# Fitting a helical minibinder to a Thermotogae DNA-binding protein

A methionine lies in a surface loop of this DNA-binding protein from Thermotogae, offering a greasy side chain between a serine and a proline. Charged residues on nearby strands and a histidine in another loop fill out the site, which faces the second and third helices of a 92-residue minibinder. Every structure and outcome here is computed, and none has been measured in a laboratory.

The target, possibly one domain of the protein: MIYRETDDILFVRLDNHEDFYESLQKVLVDTGTKSGIVINGIGMLRDFELGWFNIQCTRYEKKRYSMPHELLSLQGNIALKNGEIFIHLHASLAGPSNEAFGGHLFGGAVCNTAEIFILKTPGLSLKRGEGELFNPLI

The starting binder: NAELIAQAKDLKARLEKSLAVAEAKLKAAGNGGDKEKRDEYKADVKEYKYNIKTLKRVIKELEDGTADLENVKNYLAWADWLADQAEEKYIN

Predicted complex (target, then binder):
């Protein structure tokens, strides 16, 4: 991976075969980015996992996608959870049909590249609080 | 799911054969070969190893009865293309 930053913007390029969250987490630790907004991300992912929160069962239903898919959108936020950097992302992806689908991104590997732009928000000091079903931003 | 297991094992063996040839070419290229070809061999070796690992996981999930069959079928169709390309490049 590589990254470059201004006062406000962090650019991250993840490379082929890299673990998506592990690599992104490393960049955030290296830059001290503890609060932010993931503006966008494009590229390709493979072996990724999407989830939908089933309210009736009070759990995520997860599905794995092993073949490469286009990463059409990536959105979310960065906050501290119990003093550690926590990444919360939703993604939209497409396979060979170009039909878009998505959900909560739980993990994956980069295929070819992933190009991600982040707005740093240190003045907001975003944190994850305690909740019964999930940890909300506070 | 005996048929999908057999397909996955066959694809793994096909990629392993192409991997062995790519590794041999990578080793040989270090003796004054083309840098572009060395970089290409390295990328291919890494890609084939990645998919061999994925196929191992797919086989285990099929054998354990935990596989998502739609995901497996989609992946094996894509991996068949990869194995064909690898064979055209290193075997045929």
């Amino acid at each position: 991976m590589i990254y470059r930053e201004t006062d406000d913007i962090l650019f991250v390029r993840l490379d082929n075969h890299e673990d998506f969250y592990e690599s992104l987490q490393k960049v955030l630790v290296d830059t001290g980015t503890k609060s932010g907004i993931v503006i966008n991300g494009i590229g390709m992912l493979r072996d990724f996992e999407l989830g939908w929160f089933n309210i009736q069962c009070t759990r995520y239903e997860k599905k794995r996608y092993s073949m490469p898919h286009e990463l059409l959108s990536l959105q979310g936020n960065i906050a501290l959870k119990n003093g550690e950097i926590f990444i919360h992302l939703h993604a939209s992806l497409a396979g060979p049909s170009n039909e878009a689908f998505g959900g909560h991104l739980f993990g994956g590997a980069v295929c070819n590249t992933a190009e991600i732009f982040i707005l740093k928000t240190p003045g907001l000091s975003l944190k994850r609080g305690e909740g019964e079903l999930f940890n909300p931003l506070i | 799911n005996a048929e999908l297991i057999a397909q996955a094992k066959d694809l793994k063996a096909r990629l392993e054969k192409s991997l062995a040839v790519a590794e041999a070419k990578l080793k040989a290229a270090g003796n004054g070969g083309d840098k572009e070809k060395r970089d290409e061999y390295k990328a291919d070796v890494k890609e084939y190893k990645y998919n061999i690992k994925t196929l191992k996981r797919v086989i285990k999930e099929l054998e354990d009865g935990t596989a998502d069959l739609e995901n497996v079928k989609n992946y094996l169709a894509w991996a068949d293309w990869l194995a064909d390309q690898a064979e055209e490049k290193y075997i045929n």

Each step alters the binder, beginning from the best design so far, and is judged against that design.

## Step 1: Glu47→Ile and Trp78→Met

The binder's Glu47, on helix 2, hydrogen-bonds to target His17 and forms a salt bridge with target Arg46. Its Trp78, on helix 3, rests on the target's Met67 and Pro68. The predicted effect of replacing both is strongly negative, and the binder can no longer be placed reliably. Isoleucine lacks the charge and methionine the broad ring, so either loss could be responsible.

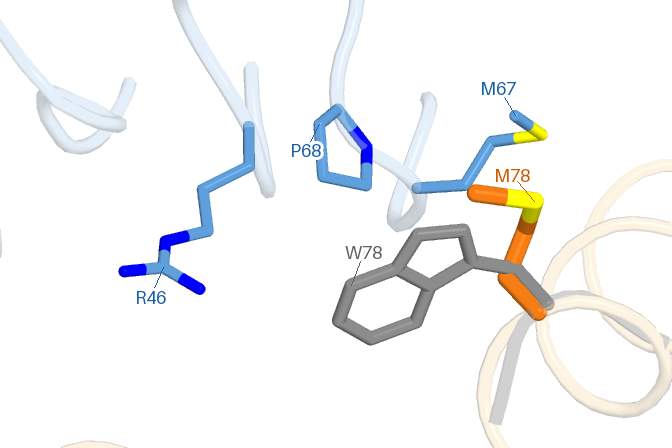
Trp78→Met, laid onto the earlier design's pose, with the old side chain gray, the new one orange and target Arg46, Met67 and Pro68 blue. Each close-up shows one of several predicted models, with close polar atoms joined by dashes; the text follows the consensus of the predictions, so the two can differ.

## Step 2: Tyr50→Leu

Tyr50, on binder helix 2, lies against the target's His17, Arg46 and Ala109. Leucine here has a strongly negative predicted effect, leaving the complex uncertain. It is hydrophobic, but probably cannot replace a flat ring beside the planar groups of histidine and arginine.

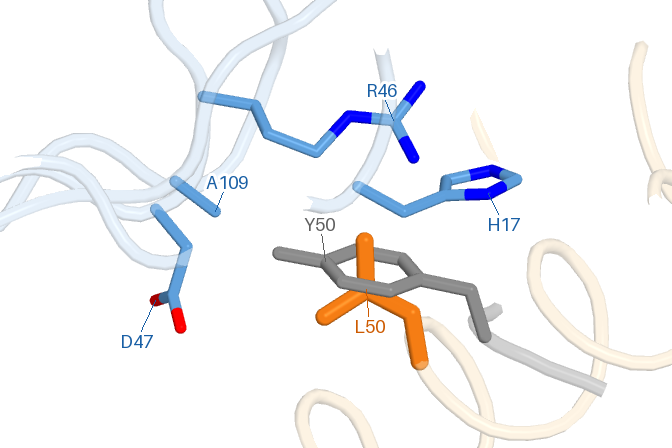
Tyr50→Leu near target His17, Arg46, Asp47 and Ala109.

## Step 3: Tyr50→Ile

Isoleucine now replaces the same ring between target His17, Arg46 and Ala109. Again the predicted effect is heavily negative, with no dependable docking. The two aliphatic variants together suggest that hydrophobicity alone is not enough.

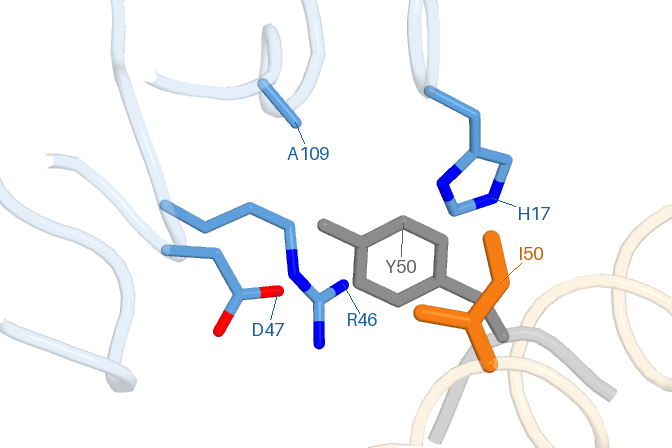
Tyr50→Ile near target His17, Arg46, Asp47 and Ala109.

## Step 4: Asn74→Tyr

Asn74, on binder helix 3, only grazes target Met67. For tyrosine the prediction is sharply negative, and no trustworthy arrangement emerges. Aromatic rings often pair well with methionine, but this position may lack room for one.

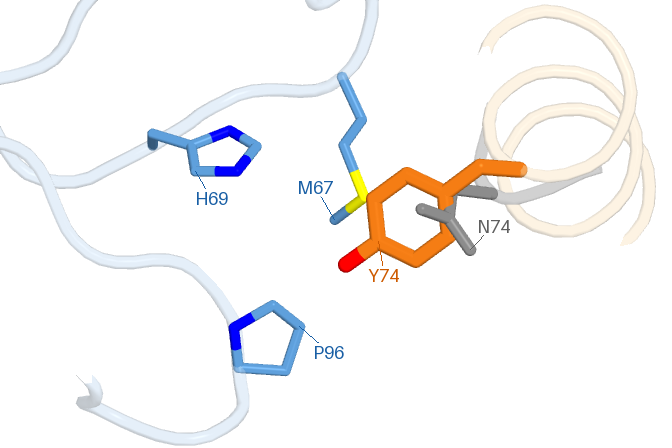
Asn74→Tyr near target Met67, His69 and Pro96.

## Step 5: Tyr50→Trp and Asn51→Arg

The binder's Tyr50 covers target His17, Arg46 and Ala109, while its neighbor Asn51 brushes that arginine. Together the changes have a large negative predicted effect, and the binder's placement becomes doubtful. Tryptophan may be too bulky, or the new arginine may repel target Arg46. The starting design remains the best so far.

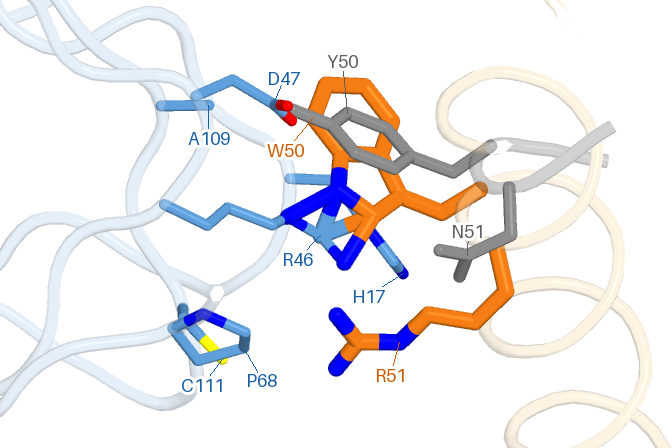
Tyr50→Trp and Asn51→Arg near target His17, Arg46, Asp47, Pro68, Ala109 and Cys111.

## Step 6: Val58→Met and Asp84→Asn

Neither Val58 on binder helix 2 nor Asp84 on helix 3 makes lasting contact with the target. The predicted effect is positive, and both changes are carried forward. Met58 just reaches target Ser66, while Asn84 stays clear of the target. So faint a contact does not explain the gain, and neither change can be credited alone.

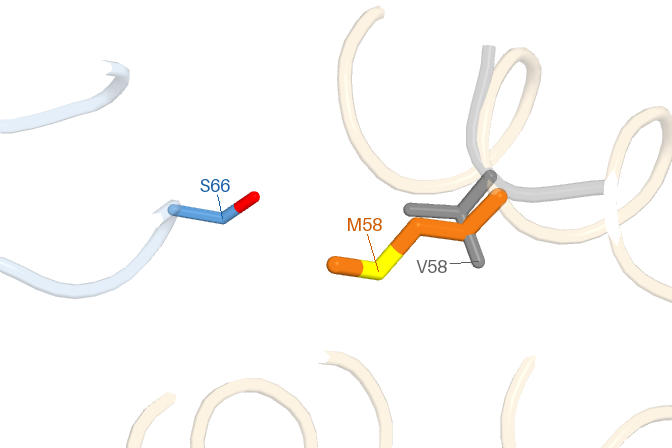
Val58→Met near target Ser66.

## Step 7: Arg57→Lys and Asn74→Gln

Arg57, on binder helix 2, forms a salt bridge with target Asp47 but also sits near the like charge of target Arg64. The binder's Asn74 skims target Met67. This pair is predicted to be about neutral and is not kept. Lys57 loses the bridge and remains near Arg64, while the longer Gln74 settles against Met67. A loss and a gain may cancel, or both may matter little.

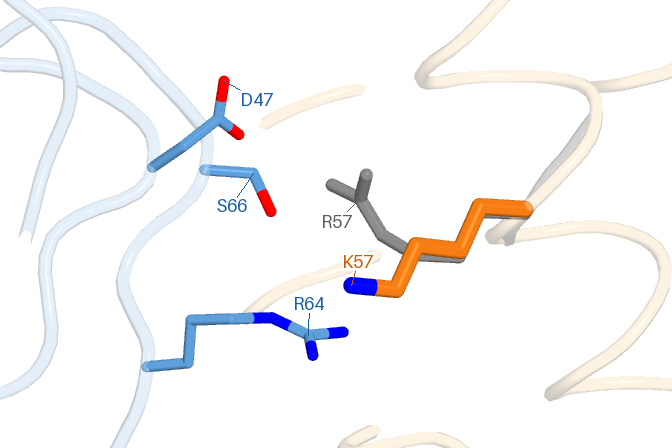
Arg57→Lys near target Asp47, Arg64 and Ser66.

## Step 8: Lys46→Asn and Tyr50→Phe

The binder's Lys46, on helix 2, leans on target His17. In the best design so far, Tyr50 meets target His17 and Arg46 and hydrogen-bonds to target Asp47. The prediction hardly moves, and the pair is left behind. Asn46 retains only a light touch on His17, while Phe50 lies against His17, Arg46 and Ala109 without the hydrogen bond. The ring seems to matter more than its hydroxyl.

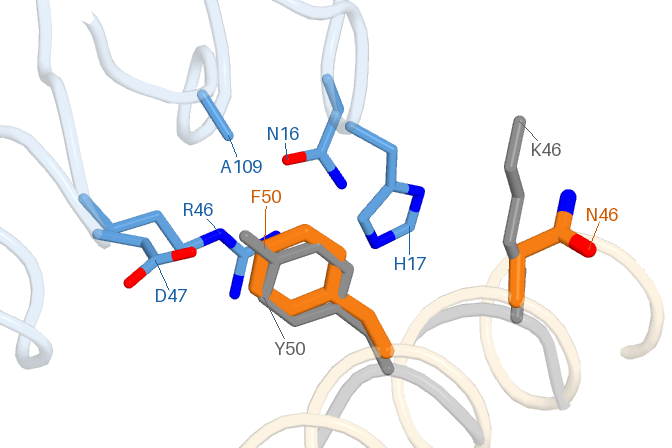
Tyr50→Phe and Lys46→Asn near target Asn16, His17, Arg46, Asp47 and Ala109.

## Step 9: Ala13→Gly

Ala13 sits on binder helix 1, out of regular contact with the target. Glycine's predicted effect is neutral, so alanine stays. The new residue makes no contact either, and glycine's usual cost to a helix is not apparent.

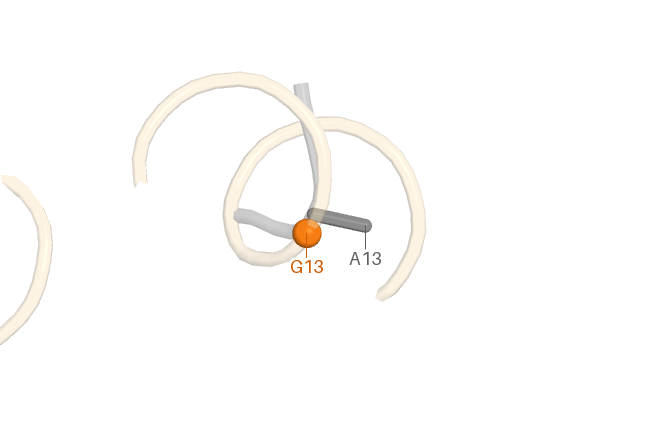
Ala13→Gly, with no target residue close enough to draw.

## Step 10: Tyr50→Arg

The binder's Tyr50 presses its ring against target His17 and Arg46 and bonds to target Asp47. With arginine the predicted effect is strongly negative, and the pose is unresolved. Although it could in principle pair with Asp47, arginine gives up the ring and probably brings positive charge too near target Arg46.

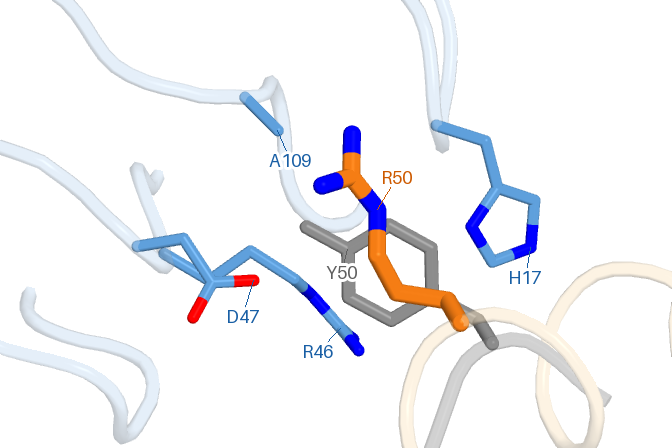
Tyr50→Arg near target His17, Arg46, Asp47 and Ala109.

## Step 11: Glu47→Asp and Glu70→Lys

The binder's Glu47 engages target His17 and Arg46, and Glu70 on helix 3 forms a salt bridge with target Lys63. A large negative effect is predicted. Asp47 of the binder keeps the hydrogen bond and salt bridge and also nestles against His17, but Lys70 loses contact with the target. Reversing the charge opposite Lys63 is a plausible cause, though this step does not isolate it.

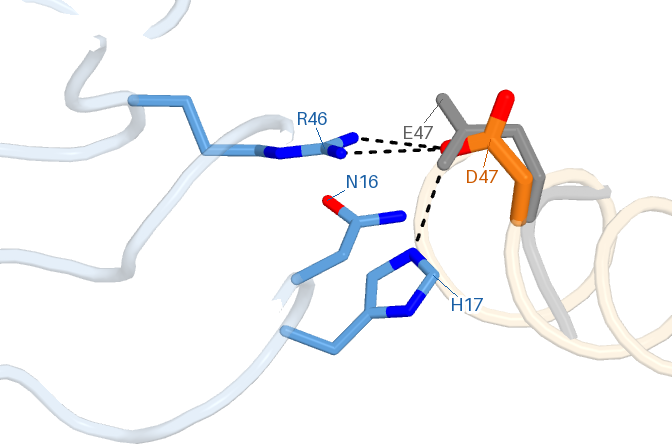
Glu47→Asp near target Asn16, His17 and Arg46.

## Step 12: Lys46→Asn and Tyr50→Arg

Both of these binder residues rest on target His17, and Tyr50 also reaches target Arg46 and Asp47. The combination is strongly negative in the prediction, with no reliable binding mode. Arg50 alone did the same, so Asn46 offers no evident rescue.

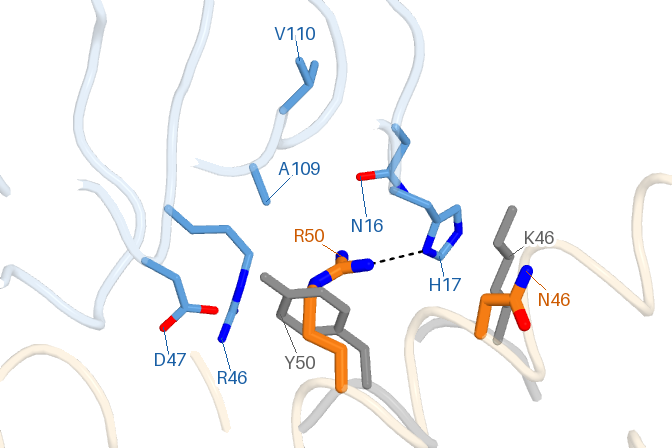
Tyr50→Arg and Lys46→Asn near target Asn16, His17, Arg46, Asp47, Ala109 and Val110.

## Step 13: Asn71→Asp

Asn71, on binder helix 3, hydrogen-bonds to the backbone and side chain of target Ser66. Aspartate has a positive predicted effect and joins the best design so far. It preserves those bonds and fits more snugly against the serine. Elsewhere, binder Arg57 gains a hydrogen bond to Ser66, and binder Glu61 a salt bridge with target Arg64. A carboxylate is a strong hydrogen-bond acceptor and may steady this whole edge of the interface.

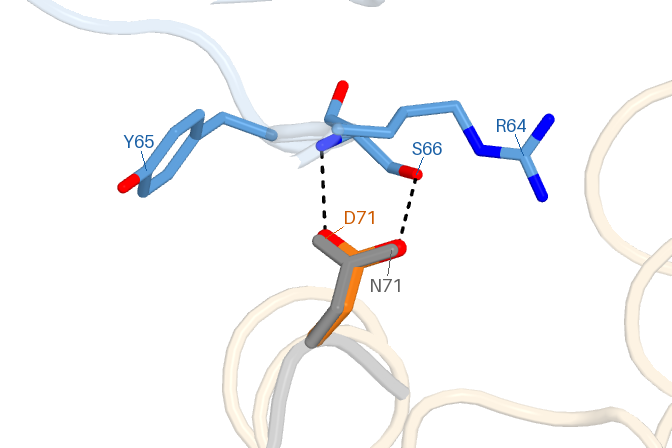
Asn71→Asp near target Arg64, Tyr65 and Ser66.

## Step 14: Asn74→Asp

The binder's Asn74 now rests against target Met67. The predicted effect of aspartate is negligible, and asparagine is retained. Asp74 makes the same contact, suggesting that size counts for more than charge here.

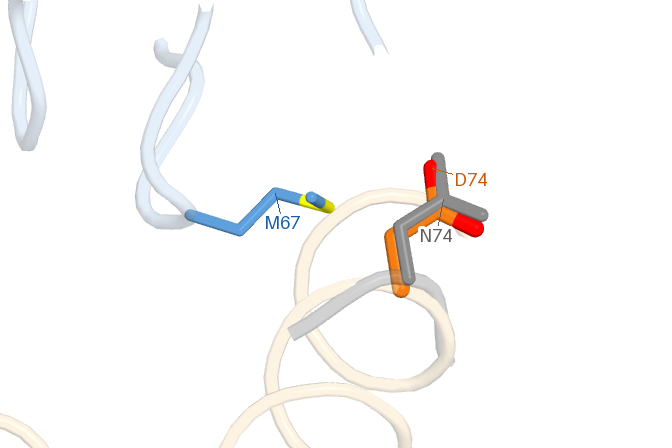
Asn74→Asp near target Met67.

## Step 15: Asp71→Gly

The binder's Asp71 holds target Ser66 through hydrogen bonds and close packing. Glycine gives a steeply negative predicted effect. The position loses contact with the target, and the bridge from binder Glu61 to target Arg64 disappears too. This supports the idea that the side chain anchors its surroundings, although glycine may also loosen the helix.

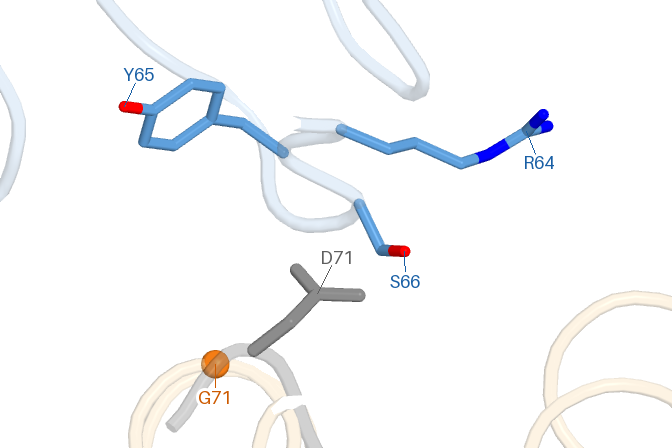
Asp71→Gly near target Arg64, Tyr65 and Ser66.

## Step 16: Glu47→Asp

The binder's Glu47 still bonds to target His17 and pairs with target Arg46. Made alone, this shortening has a negative predicted effect and is not kept. Aspartate holds the salt bridge and touches His17, but the hydrogen bond is gone. That bond survived in step 11, so the shorter reach is probably marginal rather than impossible.

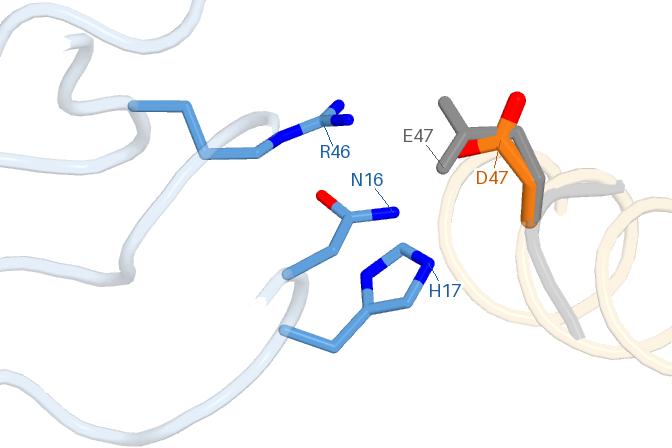
Glu47→Asp near target Asn16, His17 and Arg46.

## What the target wants

The best design overall carries Val58→Met, Asp84→Asn and Asn71→Asp. It is predicted to be far better than the start, with a confidently modelled interface.

Its sequence: NAELIAQAKDLKARLEKSLAVAEAKLKAAGNGGDKEKRDEYKADVKEYKYNIKTLKRMIKELEDGTADLEDVKNYLAWADWLANQAEEKYIN

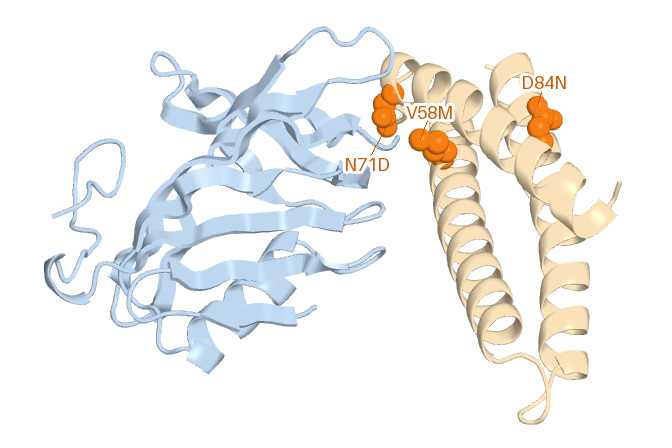
The final complex, with the target pale blue, the binder pale orange and side chains that differ from the start as orange spheres.

On binder helix 2, the predictions favor a six-membered aromatic ring at position 50, against target His17, Arg46 and Ala109. Tyrosine serves, and phenylalanine appears tolerated. Position 47 prefers glutamate, long enough to engage both His17 and Arg46.

On helix 3, they favor aspartate at position 71 to hold target Ser66, and a modest polar side chain at 74 beside target Met67. Binder Tyr75 and Trp78 cover the same loop, while Glu61, Asp68 and Glu70 answer target Arg64 and Lys63, though none of these binder residues was changed on its own.

The predictions argue against leucine, isoleucine or arginine at binder position 50, a shorter acid at 47, glycine at 71 and tyrosine at 74. Positive charge facing target Arg46 or Lys63 also looks risky.